The target is the YlxR family protein from Mesomycoplasma.

Target sequence: MKNNKSYSRKCIFTGEILEIDKLLRFTKNKSNIVIFDKDKNLQGRGSYLKNDFEIVTKALDKKSFNRSFKMNISKENYEELRKEVILFYGKN

Starting nanobody, numbered sequentially along the chain: QVQLQESGGGLVQAGGSLRLSCAASGTIGKILLMGWYRQAPGKERELVASITRRGNTAYADSVKGRFTISRDNAKNTVYLQMNSLKPEDTAVYYCAVTPLDPDNSDDFNDYWGQGTQVTVSS

Predicted structure:
């Protein structure tokens, strides 16, 4: 069965509604840890950011996932997300 | 093992321009991220601008449109062109670089320069 996923979501930082291929997906695991879902294949409710380094950087700095996931997310979790974002945009 | 050499700070009148440079040397892997942070007396250090190895940029709202970050990957050097300077830009500016760990491609550490003073008189 072919997995054709074409849909739109709102960027939690800018409010823009974008096709999924222009967004980065983040989700919360069973331990309430926010994970960068790079391949868009993890289970759970997603929060989305425009695939734009400045937008993602600002969203992490402003702790935007606290509002979207309705919880206080640890400093260590944000530091790990920042590390993953830097690798995503810088490694290639 | 990584040394950072900053230059370009100084005293300038409001409306003026300065160009900061920071060159990284030593035993370093590919530099994923280079950037400039600033700290005014009694305030927390804040991001001014950053640039990835591929050229993606991020700017603080307070400097967007006035400052331009760029990098020269061959020289491991990052630049900050600062135009239309305001007294509020007065701070110590720190270069920061994030080289990839050559032994662990999923890990890195940040390295910081000693800082250079920028003073904008009114």
């Amino acid at each position: 069965m072919k997995n054709n996923k074409s849909y739109s979501r709102k960027c939690i930082f800018t409010g823009e509604i974008l096709e999924i291929d222009k967004l980065l997906r983040f989700t919360k695991n069973k331990s309430n840890i926010v994970i960068f879902d790079k391949d868009k294949n993890l289970q759970g409710r997603g929060s989305y950011l425009k695939n734009d380094f400045e937008i993602v950087t600002k969203a992490l700095d402003k702790k935007s996932f606290n509002r979207s996931f309705k919880m206080n997310i640890s400093k260590e979790n944000y530091e790990e997300l920042r590390k993953e974002v830097i690798l995503f945009y810088g490694k290639n | 093992q990584v040394q950072l050499q900053e230059s370009g700070g100084g005293l300038v009148q409001a409306g003026g321009s300065l160009r900061l440079s920071c060159a990284a040397s030593g035993t370093i892997g590919k530099i994923l991220l280079m950037g400039w942070y600033r700290q005014a007396p009694g305030k927390e250090r804040e991001l001014v601008a950053s640039i990835t190895r591929r050229g993606n940029t991020a700017y603080a709202d307070s400097v967007k449109g006035r400052f331009t970050i760029s990098r020269d990957n061959a020289k491991n050097t990052v630049y900050l062109q600062m135009n239309s300077l305001k007294p509020e830009d007065t701070a110590v500016y720190y270069c920061a670089v994030t080289p990839l760990d050559p032994d662990n491609s999923d890990d890195f550490n940040d390295y910081w320069g000693q800082g250079t003073q920028v003073t904008v008189s009114s």

All structures and all changes in binding described here come from computation, not from experiment.

The first candidate combines Asn56→Thr and Ser105→Gln in the nanobody, and it is predicted to bind far more weakly than the starting design. Originally, Asn56 in CDR2 rests against the target's Phe53, while Ser105 in CDR3 only grazes the target's Leu87. The model cannot place the altered binder reliably, so there are no new contacts to compare and neither swap can be singled out. The starting sequence remains the working design.

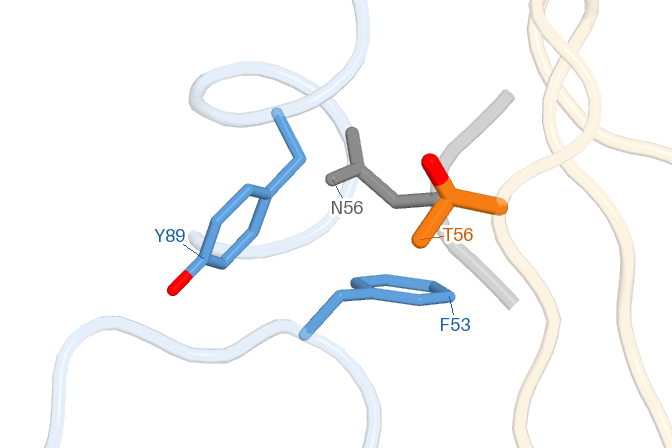
Asn56→Thr is shown near the target's Phe53 and Tyr89, with the old side chain in gray, the new one in orange and target residues in blue. Dashes in these pictures mark polar contacts in a single prediction; some don't hold up in repeat predictions, and the text doesn't count them.

With Arg54→Lys, Ala58→Gly, Ser105→Leu and Asp106→Asn, the next candidate ranks lower and is set aside. The binder's Arg54 had lain against the target's Asn92, and its Ala58 against Phe53, Glu54 and Thr57; the two CDR3 residues had little or no contact. Glycine removes the methyl group that filled the space at position 58, a plausible cost, but with four swaps and no dependable structure this is conjecture.

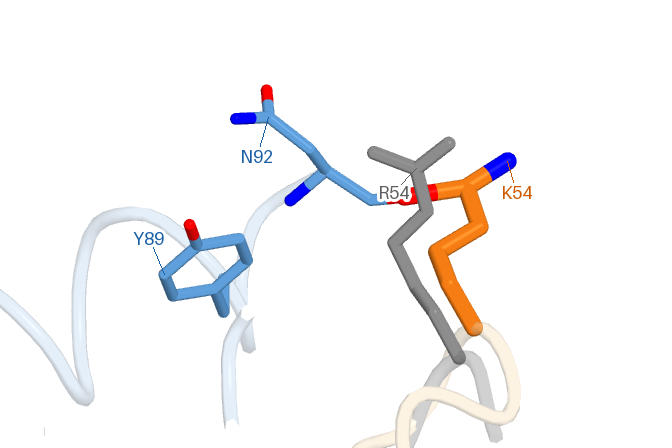
Arg54→Lys is shown with the target's Tyr89 and Asn92.

Arg53→Gln, made alone in CDR2, is computed to be unfavorable and is not kept. The arginine brushes the target's Gly90 and Asn92, whereas the shorter, neutral glutamine brushes only Gly90. Elsewhere, the binder's Asp107 loses its salt bridge to the target's Lys83. A residue with little direct contact may therefore influence how the rest of the binder sits.

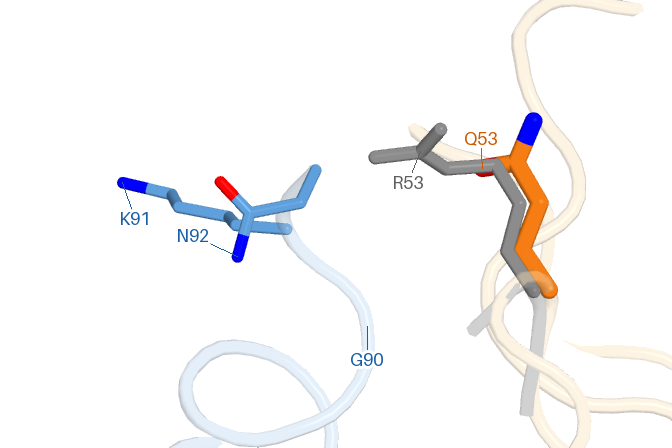
Arg53→Gln is shown with the target's Gly90, Lys91 and Asn92.

Pairing Arg53→Tyr with Phe108→Asp makes the binder much less likely to bind, by the model. Phe108 in CDR3 had covered the target's Lys83, Ile86 and Leu87, a largely nonpolar stretch of helix. No reliable arrangement emerges for this candidate, which is dropped. Placing a charged carboxylate against isoleucine and leucine is a likely penalty, although the loss of the binder's Arg53, already unfavorable once, may contribute.

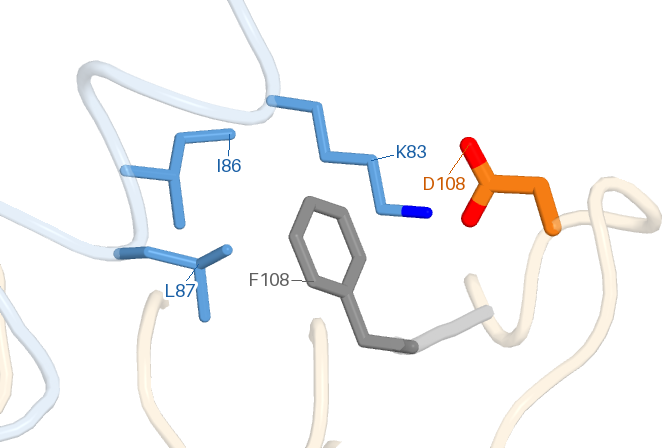
Phe108→Asp is shown with the target's Lys83, Ile86 and Leu87, the variant being laid onto the earlier design's pose.

Thr98→Val, in CDR3, is predicted to be helpful. The threonine has no consistent contact with the target, but the valine packs against the target's Ile86. The two side chains have nearly the same shape, with a methyl group replacing a hydroxyl, so the gain probably comes from offering a nonpolar surface to a nonpolar neighbor without needing extra room. This candidate becomes the working design.

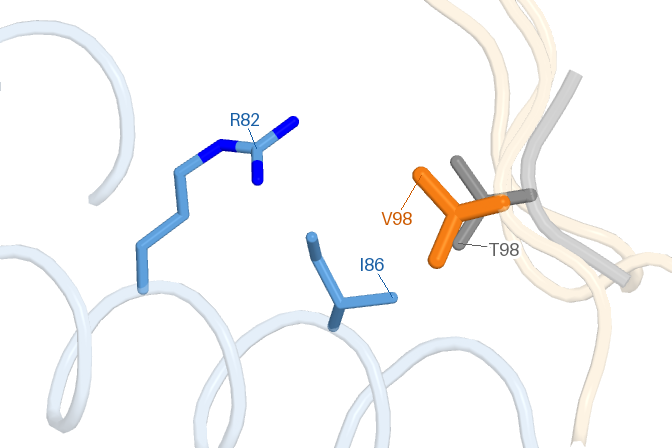
Thr98→Val is shown with the target's Arg82 and Ile86.

Asn56→Ile is predicted to be very harmful, and the binder keeps its asparagine. The contact with the target's Phe53 gives way to a complex too uncertain to interpret. Since this swap stands alone, greater hydrophobicity is evidently not enough at position 56. Isoleucine, like the threonine tried earlier, branches at the β-carbon, and bulk so near the backbone may fit this part of CDR2 poorly.

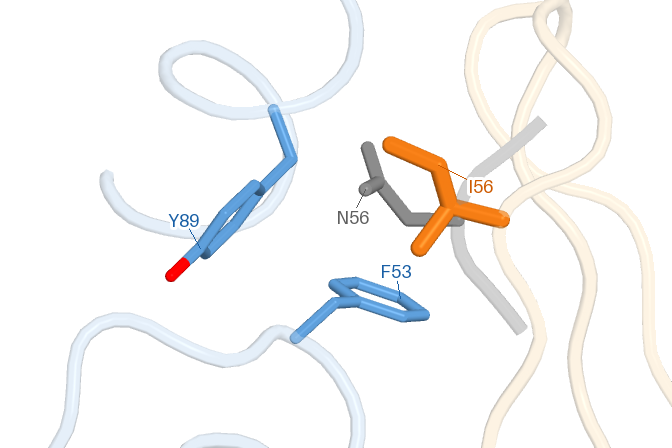
Asn56→Ile is shown with the target's Phe53 and Tyr89.

A candidate carrying Gly29→Thr, Arg54→Lys, Ala58→Leu and Asp103→Tyr ranks about level with the working design, which stays in place. Binder positions 29 and 103 make no lasting contact before or after. Leu58 meets the same target residues as the alanine did, Phe53, Glu54 and Thr57, while the binder's residue 54 shifts from Tyr89 to Asn92. Ser105 gains a backbone hydrogen bond to the target's Lys91, but Val98 leaves the target's Ile86 and Asp110 loses a salt bridge to its Arg82. These gains and losses may offset one another.

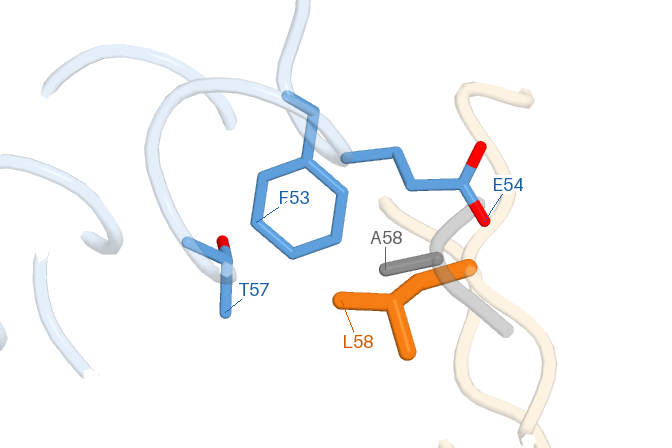
Ala58→Leu is shown with the target's Phe53, Glu54 and Thr57.

Together, Leu32→Met and Ser50→Glu are predicted to be harmless but bring no advantage, and they are not adopted. In CDR1, Leu32 covers the target's Ile86, Leu87 and Gly90; methionine gives up Ile86 and reaches Lys91. In CDR2, Ser50 hardly meets the target's Phe53, whereas glutamate lies against it and forms a salt bridge with Arg82. The binder's Thr52 and Arg53 also gain hydrogen bonds to the target backbone. However, its Ala58 loses the target's Thr57, its Tyr59 loses a backbone hydrogen bond to Lys58, and its Val98 loses Ile86. The new polar contacts seem to come at the expense of existing ones.

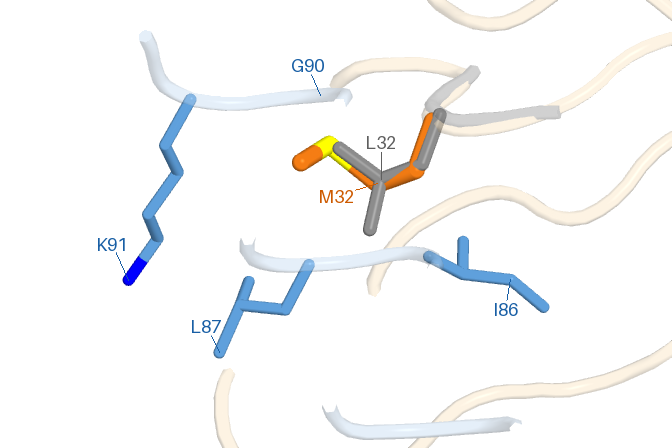
Leu32→Met is shown with the target's Ile86, Leu87, Gly90 and Lys91.

The combination of Lys30→Pro, Asp101→Asn, Phe108→Val and Asp110→Glu is predicted to bind more tightly, and all four swaps enter the working design. Binder positions 30 and 101 remain without regular target contact. Phe108, which by this stage touches only the target's Lys83, gives way to a valine that meets both Lys83 and Leu87, and Glu110 preserves the salt bridge to Arg82. The binder's Tyr37 gains a hydrogen bond to that same arginine, and its Ser105 a backbone hydrogen bond to the target's Lys91. A smaller nonpolar residue may let CDR3 settle better against the helix, but no single swap can be credited.

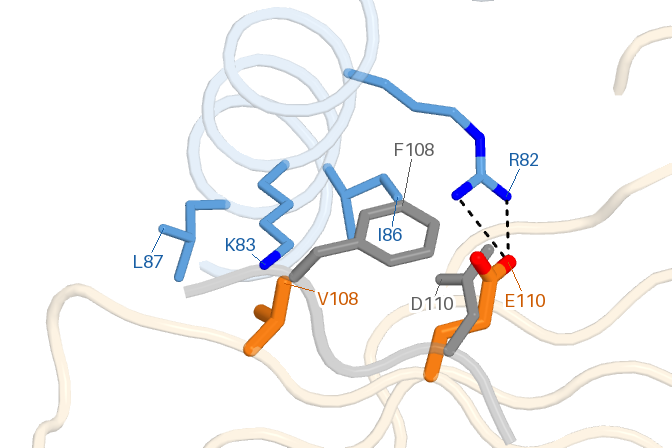
Phe108→Val and Asp110→Glu are shown with the target's Arg82, Lys83, Ile86 and Leu87, the old binder being laid onto the new pose.

Val108→Ala leaves predicted binding essentially unchanged, and the valine stays. Alanine only skims the target's Lys83 and Leu87, against which valine had packed. That so little follows suggests that close packing here is dispensable, and that avoiding an ill-suited side chain at position 108 matters more than filling the space.

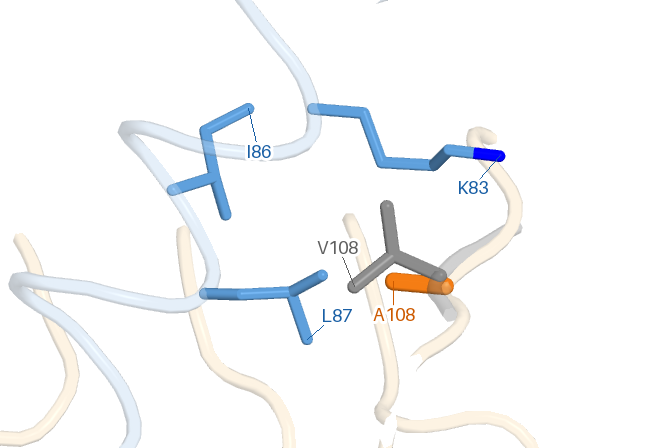
Val108→Ala is shown with the target's Lys83, Ile86 and Leu87.

Val98→Ile is computed to be strongly unfavorable and is discarded. Both residues contact the target's Ile86, but the surroundings change: the binder's Leu32 loses the target's Leu87, and Ser105 loses its backbone hydrogen bond to Lys91, while Asp106 picks up contact with Leu87. One extra carbon may be enough to displace the neighboring loops. Taken with the threonine result, this points to a site that favors a nonpolar residue of valine's size.

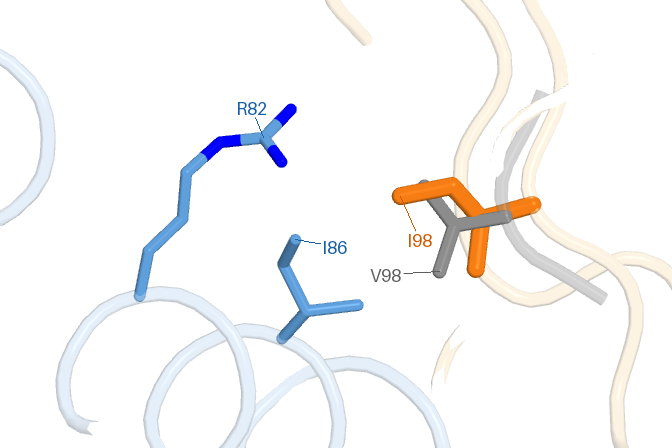
Val98→Ile is shown with the target's Arg82 and Ile86.

The candidate with Leu33→Lys and Thr52→Ile ranks far lower and is not carried forward. Leu33 in CDR1 had lain against both Phe53 and Ile86 of the target. The lysine instead forms a salt bridge with the target's Glu54, and the binder adopts a different orientation. Ile52 in CDR2 retains the threonine's contact with Phe53 and adds Tyr89. Putting a charge into the nonpolar center is the likelier cause, though the swaps are not separated.

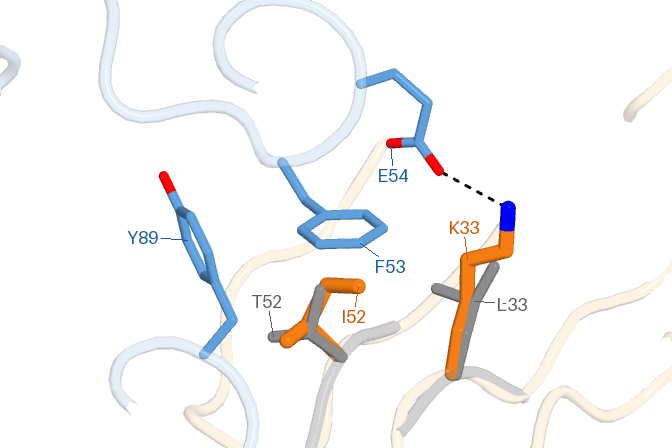
Thr52→Ile and Leu33→Lys are shown with the target's Phe53, Glu54 and Tyr89, the old binder being laid onto the new pose.

Leu33→Ser with Leu100→Asn is predicted to bind much more weakly, so both leucines stay. Serine still touches the target's Ile86 but no longer Phe53, and Asn100 in CDR3 loses the leucine's faint contacts with Leu87 and Lys91. The binder's Leu32 also comes away from Ile86 and Gly90, and its Tyr59 loses the backbone hydrogen bond to Lys58. New framework contacts, from Glu44 to the target's Lys63 and from Leu47 to its Thr57 and Asp61, do not compensate. The pattern suggests that the binder shifts once its nonpolar center is weakened.

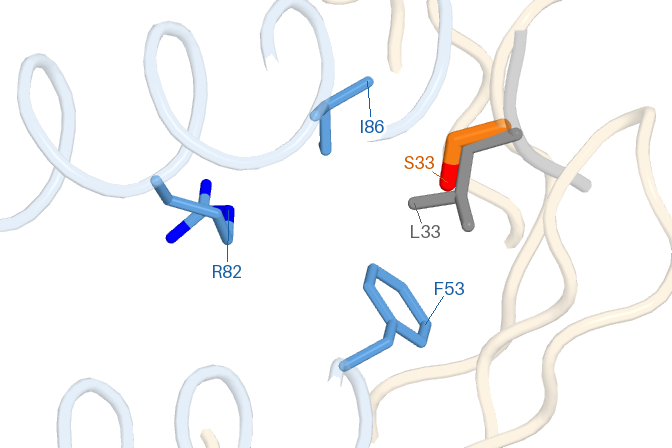
Leu33→Ser is shown with the target's Phe53, Arg82 and Ile86.

Introducing Leu100→Phe and Glu110→Asn is computed to be highly unfavorable, and the working design is unchanged. Phenylalanine makes fuller contact than leucine with the target's Leu87 and Lys91. The neutral Asn110, however, only grazes the target's Arg82, where glutamate had formed a salt bridge, and the binder's Ser105 loses its backbone hydrogen bond to Lys91. Losing the charge pair is a plausible explanation, but the larger ring could also disturb CDR3.

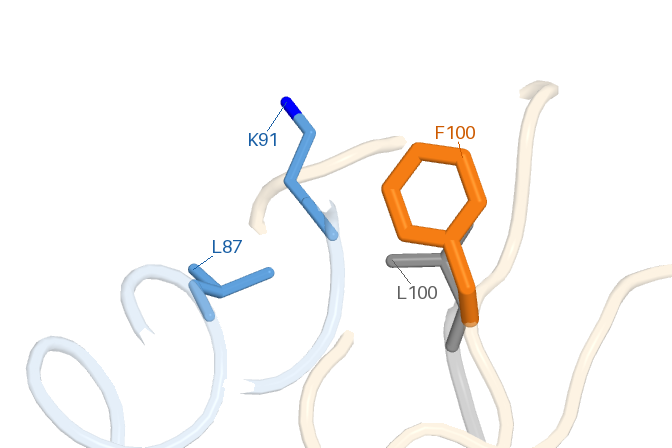
Leu100→Phe is shown with the target's Leu87 and Lys91.

With Leu33→Arg, Ser50→Leu, Tyr59→Leu and Glu110→Lys, the binder is far less likely to bind, by the model, and the candidate is abandoned. No trustworthy complex is obtained. Previously, Leu33 packed against the target's Phe53 and Ile86, Ser50 brushed Phe53, the backbone of Tyr59 bonded to Glu54 and Lys58, and Glu110 paired with Arg82. Arginine would bring charge to the nonpolar center, and lysine would face a like charge; either could account for the result.

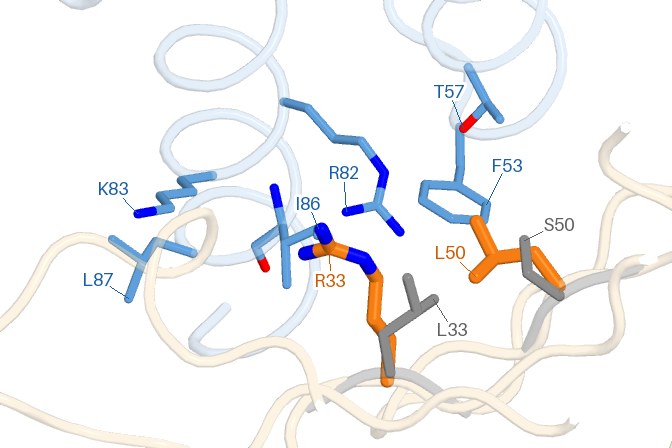
Leu33→Arg and Ser50→Leu are shown with the target's Phe53, Thr57, Arg82, Ile86 and Leu87, the variant being laid onto the earlier design's pose.

Gly29→Thr and Arg54→Lys, now without other swaps, are predicted to be roughly neutral and are not retained. Position 29 again stays clear of the target. Lysine keeps the arginine's contact with the target's Asn92 but not its hydrogen bond to that residue's backbone. The binder's Leu32 loses Ile86 and Leu87, its Tyr59 loses the bond to Lys58, and its Asp106 gains contact with Leu87. The contacts do not explain why these losses cost so little.

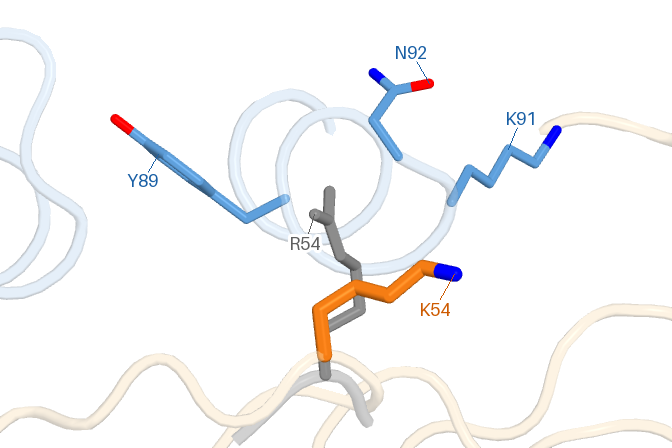
Arg54→Lys is shown with the target's Tyr89, Lys91 and Asn92.

Leu32→Trp together with Val108→Trp is predicted to be severely harmful and is rejected. Leu32 had fitted against the target's Ile86, Leu87, Gly90 and Lys91, and Val108 against Lys83 and Leu87. With both tryptophans present, the model finds no convincing placement. Two large rings converging on Leu87 probably overcrowd the surface, although neither is tested alone.

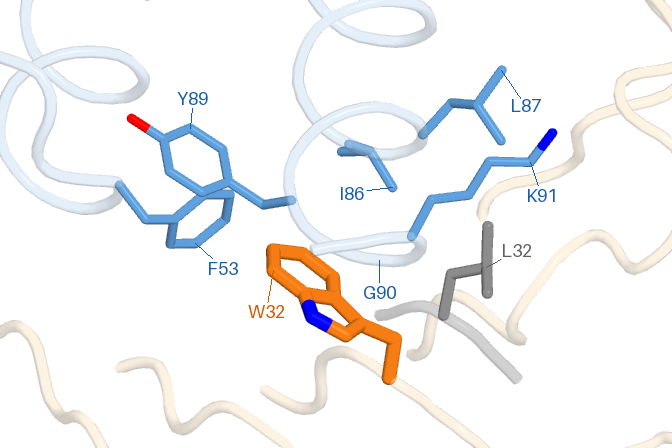
Leu32→Trp is shown with the target's Phe53, Ile86, Leu87, Tyr89, Gly90 and Lys91.

The candidate bearing Asn56→Phe and Glu110→Asp ranks higher and becomes the working design. Where asparagine touched only the target's Phe53, phenylalanine packs against both Phe53 and Tyr89, and the restored Asp110 maintains the salt bridge to Arg82. The binder's Thr52 and Arg54 gain hydrogen bonds to the target backbone at Tyr89 and Phe88, respectively, and Arg54 also lies against Tyr89. Hydrogen bonds from the binder's Tyr37 to Arg82 and from its Arg54 to Asn92 are lost. A flat ring with no β-branch may suit the two target aromatics as threonine and isoleucine apparently do not, though its effect is not separated from that of Asp110.

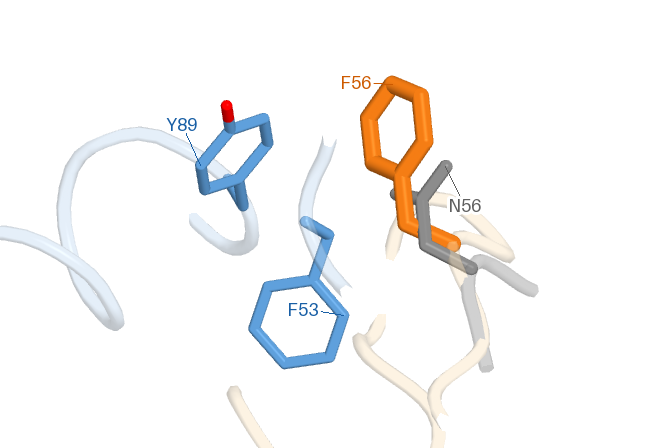
Asn56→Phe is shown with the target's Phe53 and Tyr89.

Leu100→Ile makes no appreciable difference to predicted binding, and leucine is kept. Both isomers rest against the target's Lys91, suggesting that this CDR3 position accepts either shape.

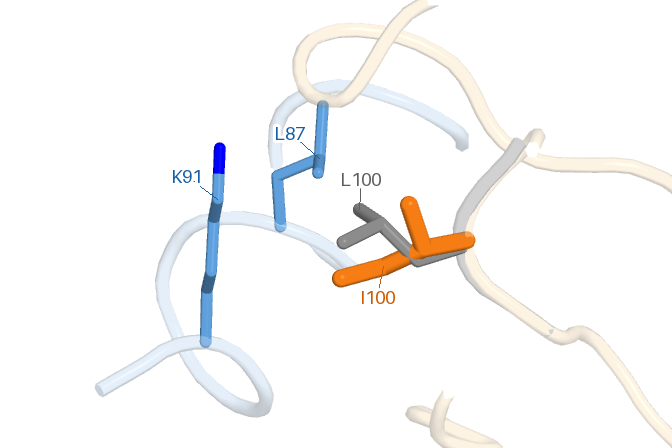
Leu100→Ile is shown with the target's Leu87 and Lys91.

The best design overall is thus the one obtained with Asn56→Phe and Glu110→Asp. It differs from the start by Lys30→Pro, Asn56→Phe, Thr98→Val, Asp101→Asn and Phe108→Val, position 110 having returned to aspartate. It ranks far higher than the starting nanobody, and its interface is predicted with confidence.

Final sequence: QVQLQESGGGLVQAGGSLRLSCAASGTIGPILLMGWYRQAPGKERELVASITRRGFTAYADSVKGRFTISRDNAKNTVYLQMNSLKPEDTAVYYCAVVPLNPDNSDDVNDYWGQGTQVTVSS

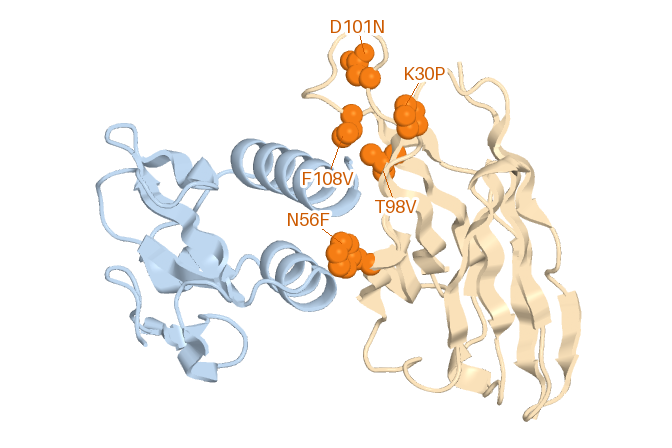
The whole final complex is shown with the target in pale blue, the binder in pale orange and the side chains that differ from the start as orange spheres.

For this target, the predictions favor a closely fitted nonpolar center over the helical residues Phe53, Ile86, Leu87 and Tyr89. On the binder, that means leucine at 33, leucine or possibly methionine at 32, valine at 98, a small nonpolar residue at 108 and, apparently, phenylalanine at 56. Leucine or isoleucine serves at 100, against the target's Lys91. Around this center, the favored design sets acidic side chains against the target's basic ones: Asp110 (or glutamate) with Arg82, Asp107 with Lys83, Asp106 with Lys91 and Asp61 with Lys58. The binder's Lys64 pairs with the target's Glu54, and its Thr52, Arg54, Tyr59 and Ser105 add hydrogen bonds involving backbone atoms.

The clearest things to avoid in the binder, each predicted to be harmful on its own, are isoleucine at 56 or 98 and glutamine in place of Arg53. Evidence from combined swaps also argues against polar or charged residues at 33, aspartate at 108, tryptophans at both 32 and 108, and loss of the negative charge at 110. Throughout, the predictions favor side chains that add contact while leaving the existing fit intact.